# Designing a minibinder for a DUF6985 protein

The target is a DUF6985 domain-containing protein from Flavobacteriaceae.

Target sequence: MEGEIYLSSWNEFENKKSDFLFEYSIGGDSILETEEIKTYQHKANEYLIKNEEGIKNEILNALVIKYPEIQDIYDFEPDEKKELMPDVIDPNDFKKLIELIRIHFLNIKKDDIGYIGFEFDCKWDIEHGLGIMIHKNRIIKIGGADTSFMEWIAEEDLLNEE

Starting binder: MSKEKRISIAVTKNSNGTYTVRIAVPEEFADEVSEKVREILESGGVIELSGLEFKVRLRLDGILVTIELPNAELTKEAIEELKELLR

Predicted starting complex, target first:
Amino acid sequence: MEGEIYLSSWNEFENKKSDFLFEYSIGGDSILETEEIKTYQHKANEYLIKNEEGIKNEILNALVIKYPEIQDIYDFEPDEKKELMPDVIDPNDFKKLIELIRIHFLNIKKDDIGYIGFEFDCKWDIEHGLGIMIHKNRIIKIGGADTSFMEWIAEEDLLNEE
Amino acid sequence: MSKEKRISIAVTKNSNGTYTVRIAVPEEFADEVSEKVREILESGGVIELSGLEFKVRLRLDGILVTIELPNAELTKEAIEELKELLR
Repeated sequence: MEGEIYLSSWNEFENKKSDFLFEYSIGGDSILETEEIKTYQHKANEYLIKNEEGIKNEILNALVIKYPEIQDIYDFEPDEKKELMPDVIDPNDFKKLIELIRIHFLNIKKDDIGYIGFEFDCKWDIEHGLGIMIHKNRIIKIGGADTSFMEWIAEEDLLNEE
Repeated sequence: MSKEKRISIAVTKNSNGTYTVRIAVPEEFADEVSEKVREILESGGVIELSGLEFKVRLRLDGILVTIELPNAELTKEAIEELKELLR
């Protein structure tokens, strides 16, 4: 089976064809053989599909909040800033700045549901990208693309959850 | 924090039967891993996993390594050998 997933709300946000499929990965190596994808990874997918629009909104809202900190880190000159990191006041402003590339289903779970990573291309850093790790509808961390599948981020969330 | 050096692996099975393997390492090991990847690329991109030779395509994007293996059946043993090679 090919590693692709249908996400209608993200298709609409990015103006993709209605039948566009996003790439996904599986943490660890279970996808390589006849072994079944873990139950908690299936549950993570089911939760994502059932709650896709709400999760998209949570991600974009969290990014709106984080974005000024990212702007300060890059500190582009005014002309570059206008092109690469214009000010954002509304989640829809990200339509021109980011593109969802891949979903990562991690091999780590909380309450029988796996963590998920969202990997994006972004205009301000084509080399490192943008990554967001979530669990269900909770935003865990925003960082470079590798944040979307770094297992130790999920492990730290598990240890600090109280 | 992890008790040991950790390597995160994410695998996608491509429609042409090949695999794309993405590997992330903690920031403190990024320079070491980058050096090992450069060594592989300088030797023509050939690695030996589980007694078989693979010609691979490697990309280094900061601390992210992307590996595209030929259309061969990748095994769990090969993945563990790959982790050791980059460790």

All structures and outcomes here are computational predictions of the interface, not measurements.

## Y19H/R22V

What does Y19H/R22V do to the binder's predicted affinity? It reduces it. Neither design docks convincingly, so contacts cannot explain why. The starting binder remains the parent.

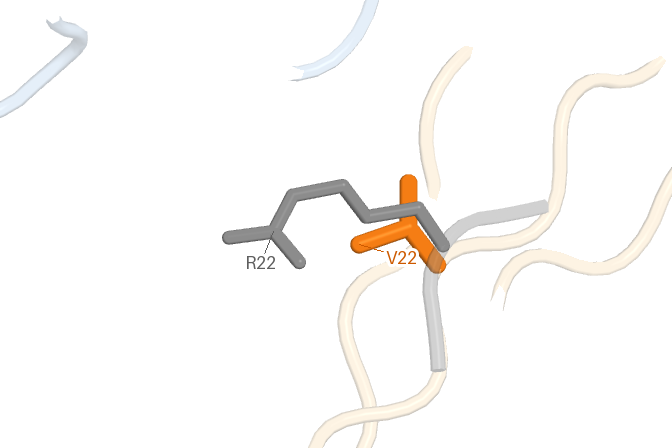
R22V, with the old side chain gray and the new one orange; target residues, blue in these close-ups, are too distant to appear. The close-ups each come from a single predicted structure, whose polar contacts are dashed; the description keeps to bonds found in a majority of the models.

## Y19R/P26R

Is Y19R/P26R predicted to help or hurt? It helps greatly and becomes the parent. A credible pose emerges, with R19 forming a salt bridge to target E35 and R26 lying against target W152. Arginine plausibly suits this acidic target, and removing proline may favor the binder's second strand.

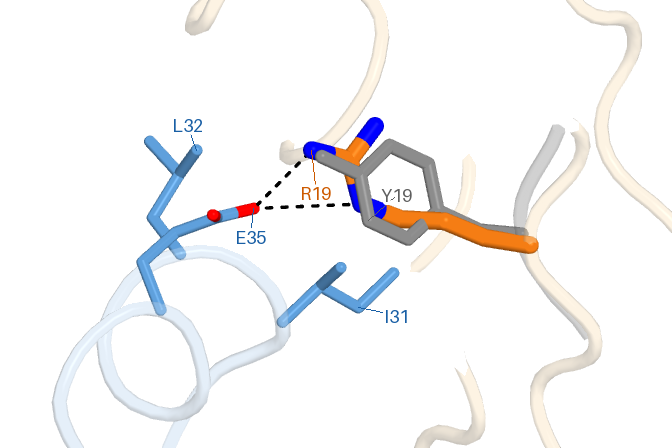
Y19R with target I31, L32 and E35.

## K5M/V11F

Does K5M/V11F improve modelled binding? No, it is a regression. Uncharged methionine gives up K5's salt bridges to target D29 and E151. F11 keeps the backbone hydrogen bond to target I26 but trades valine's packing on I31 and T34 for G28. Either loss could matter.

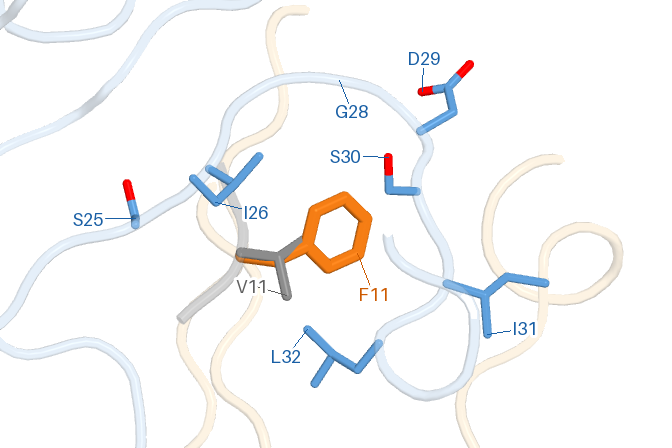
V11F with target I26, G28 and I31.

## G62H/E80R

How does G62H/E80R change predicted affinity? It raises it, and both substitutions are kept. Where glycine offered no lasting contact, H62 hydrogen-bonds to target D146 and packs against D146, M150 and W152. The pose shifts, and binder I9 pairs its backbone with target G28. R80, like E80, makes no stable contact, so histidine is the likelier contributor.

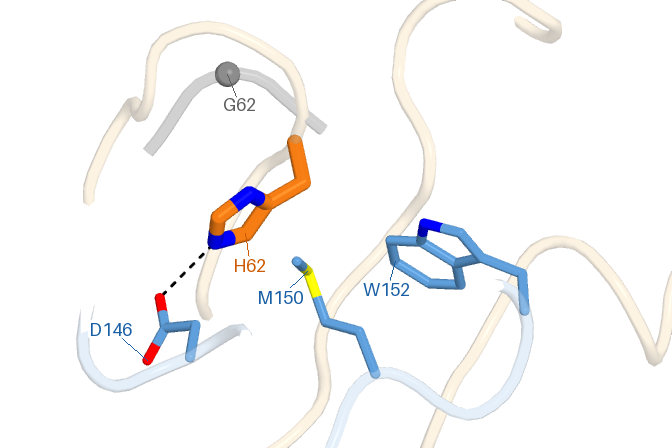
G62H with target D146, M150 and W152.

## E4L/A72K

Does E4L/A72K help or hurt in the model? It helps, giving a new parent. Previously unengaged, binder position 4 now rests against target E155 and E156, and replacing glutamate may relieve repulsion there. Position 72 has no persistent partner before or after, though lysine's charge could suit the target.

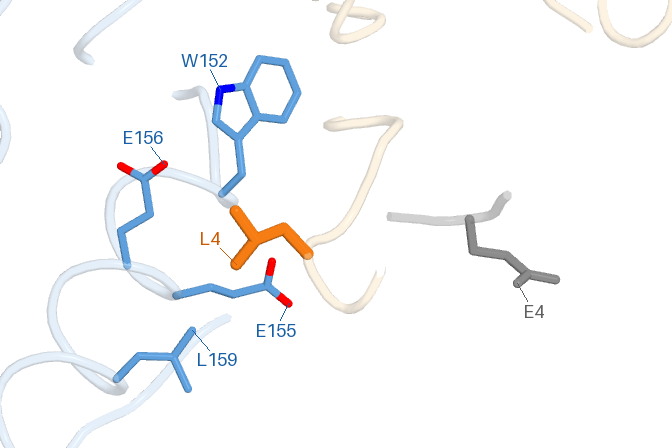
E4L with target W152, E155, E156 and L159.

## A10V/K72R

Is A10V/K72R a predicted improvement? No, it is about level, and the parent stays. Alanine touches only target F149, while valine also reaches S25, I26 and G27. Position 72 remains unengaged. More contact does not necessarily mean a better design.

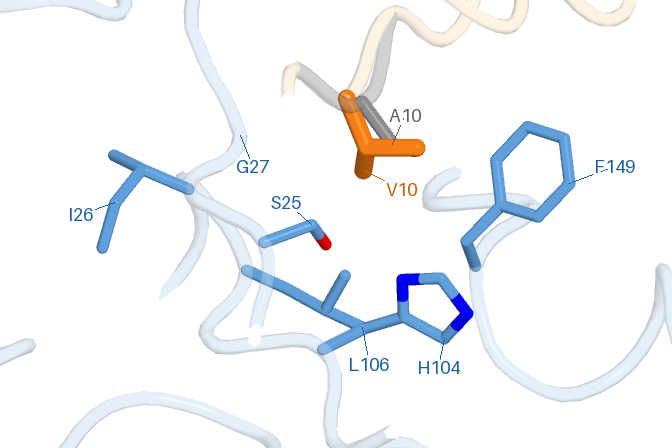
A10V with target S25, I26, G27 and F149.

## A24F/L74M

What happens to predicted affinity with A24F/L74M? It falls sharply. F24 meets the same target residues as alanine, F149, M150 and W152, but the pose moves and binder K5 loses its salt bridge to target D29. The ring may be too bulky for this spot. M74 also loses leucine's faint contact with target I31.

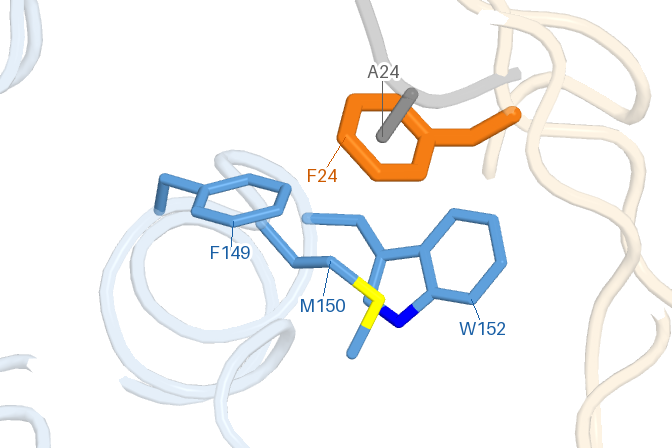
A24F with target F149, M150 and W152.

## I9Y/H62K

Should we expect I9Y/H62K to help or hurt? It is predicted to hurt badly. Y9 retains backbone pairing with target G28 but loses the packing on S30. K62 gains a salt bridge to target D146 and touches H128, yet abandons M150 and W152. The charge pair apparently cannot repay the lost packing.

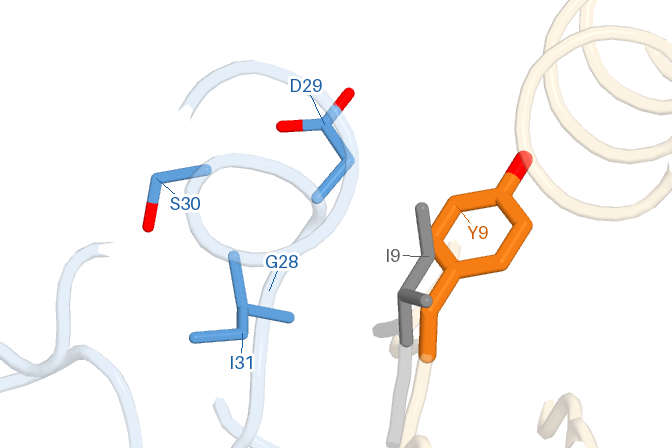
I9Y with target G28, D29, S30 and I31.

## A10R/R19K

Does A10R/R19K improve computed binding? No, it is a large regression. R10 extends beyond target F149 to G27 and H104 and forms a salt bridge with E151, but the pose shifts and binder V11 loses its backbone bond to target I26. Crowding may disrupt the strand pairing. K19 also drops arginine's bridge to target E35.

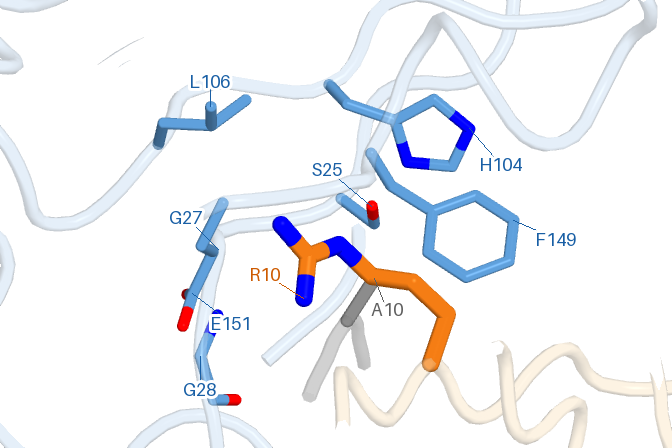
A10R with target G27, H104, F149 and E151.

## S15R/R22Y

What does S15R/R22Y do to modelled affinity? It leaves it about the same, so the parent stands. Serine only grazes the target, whereas R15 forms a salt bridge with its E23 and hydrogen-bonds to the backbone of L21. Y22 replaces a like-charge encounter with target R102 by a hydrogen bond, keeping F149 and adding H104. The contacts leave the lack of gain unexplained.

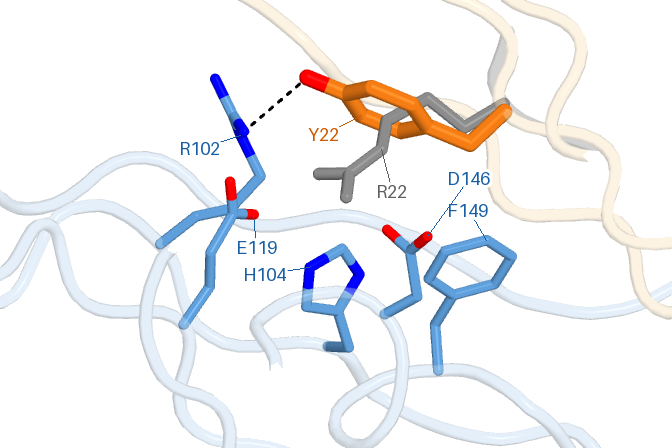
R22Y with target R102, H104 and F149.

## V25I/T75A

Does V25I/T75A help or hurt predicted binding? It helps, and this variant becomes the parent. I25, like valine, only brushes target W152. In the binder's third helix, A75 packs on target L32 where threonine had no firm contact, and neighboring K76 joins it. A smaller, nonpolar side chain may let the helix settle closer.

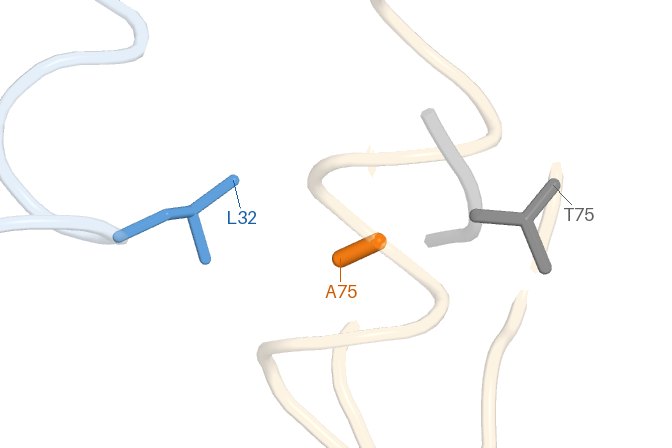
T75A with target L32.

## M1V/A10Q

Is M1V/A10Q an improvement in the model? No, it is a step back. The shorter V1 loses methionine's contact with target L159. Q10 adds target H104 to F149, but puts a longer, polar group beside the paired strands. Either substitution could be responsible.

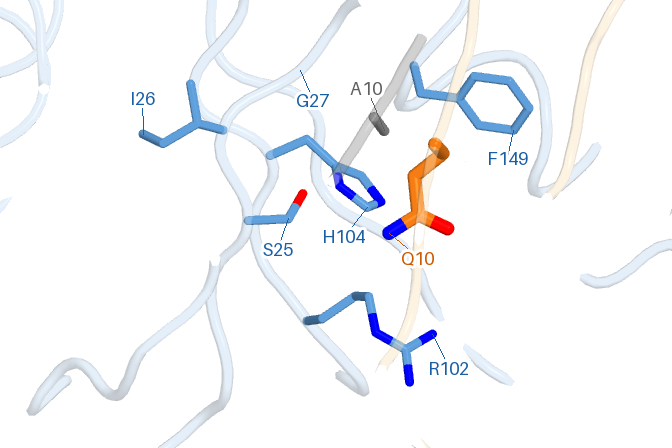
A10Q with target H104 and F149.

## I7F/A10Y

How does I7F/A10Y affect predicted affinity? It reduces it greatly. Binder position 7 only skims target W152 either way. Y10 reaches target H104 as well as F149, but binder I9 loses its backbone bond to target G28. As with arginine, bulk at position 10 may disturb the pairing.

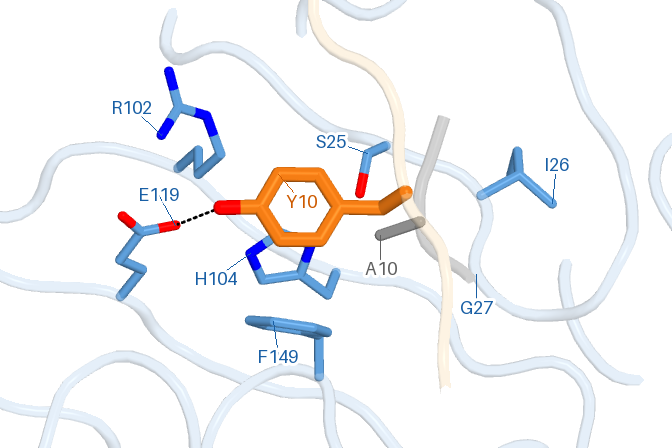
A10Y with target H104 and F149.

## K5R/I9V

Is K5R/I9V predicted to help or hurt? It hurts. R5 keeps lysine's contacts and adds a salt bridge to target E155 and packing on E151 and W152. V9 holds the backbone bond to target G28 and the contact with D29, but stops packing on G28. That small loss may matter, though the cause is unclear.

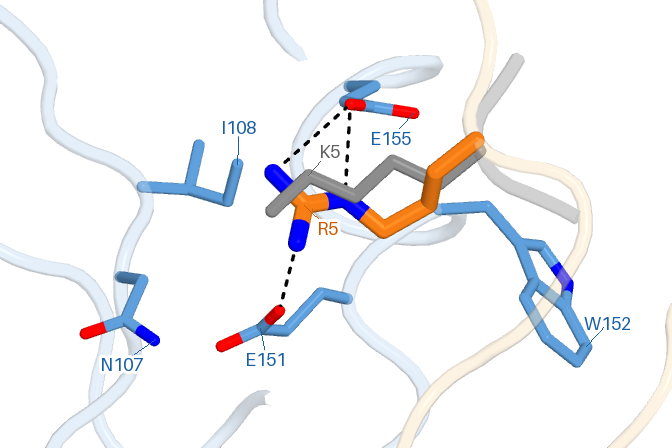
K5R with target I108, E151, W152 and E155.

## N14H/R22I

Does N14H/R22I improve modelled binding? No, it is roughly even and is not kept. H14 hydrogen-bonds to target E23, which asparagine scarcely reached. I22 stays on target F149 while shedding both the packing and the like-charge encounter with R102. As with tyrosine, removing that apparent repulsion brings no net gain.

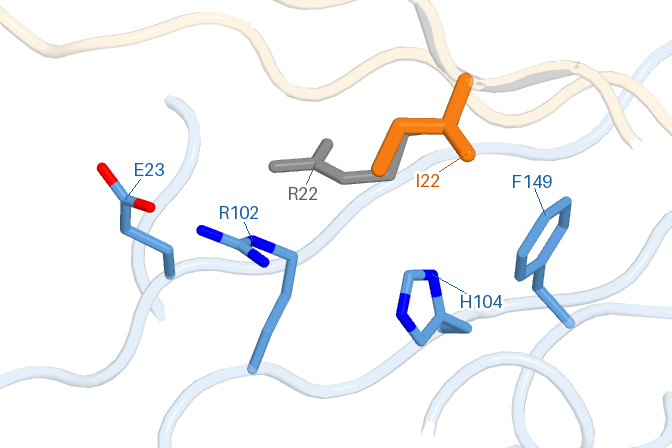
R22I with target R102 and F149.

## The resulting design

The best design carries E4L/Y19R/V25I/P26R/G62H/A72K/T75A/E80R. Its modelled interface is confident, and its predicted binding is far better than the starting binder's.

Final binder: MSKLKRISIAVTKNSNGTRTVRIAIREEFADEVSEKVREILESGGVIELSGLEFKVRLRLDHILVTIELPNKELAKEAIRELKELLR

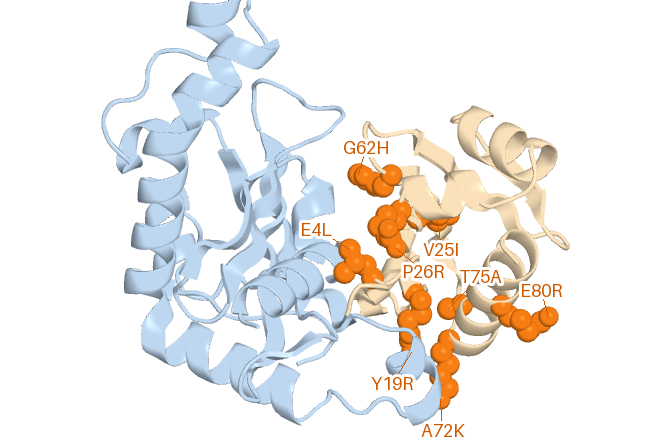
The final complex, with the target pale blue, the binder pale orange and the substituted side chains as orange spheres.

## What the predictions favor

Because substitutions came in pairs, individual preferences are inferences. The predictions favor a binder strand whose I9 and V11 pair their backbones with target G28 and I26. Between them, position 10 does best when small: alanine or valine is tolerated, while variants with arginine, glutamine or tyrosine fall behind.

Target F149, M150 and W152 form a largely hydrophobic patch, covered by binder S8, A24, R26, H62 and L64. Here the models favor a small residue at 24 and histidine at 62, which combines packing with a hydrogen bond to target D146. Nearby, binder M1 and L4 lie along the target helix bearing E155, E156 and L159, while A75 fits against target L32.

Positive side chains suit the acidic surroundings. Binder K5 pairs with target E151, R59 with E127 and D146, K72 with E35, K76 with E33, and K83 with D29. R19 arrives with the first credible pose, although its bridge is absent from the final model. Binder position 22 tolerates arginine, tyrosine or isoleucine once the pose is established.

The predictions discourage aromatic bulk at binder positions 9, 10, 11 and 24, and new salt bridges gained at the expense of packing or backbone pairing.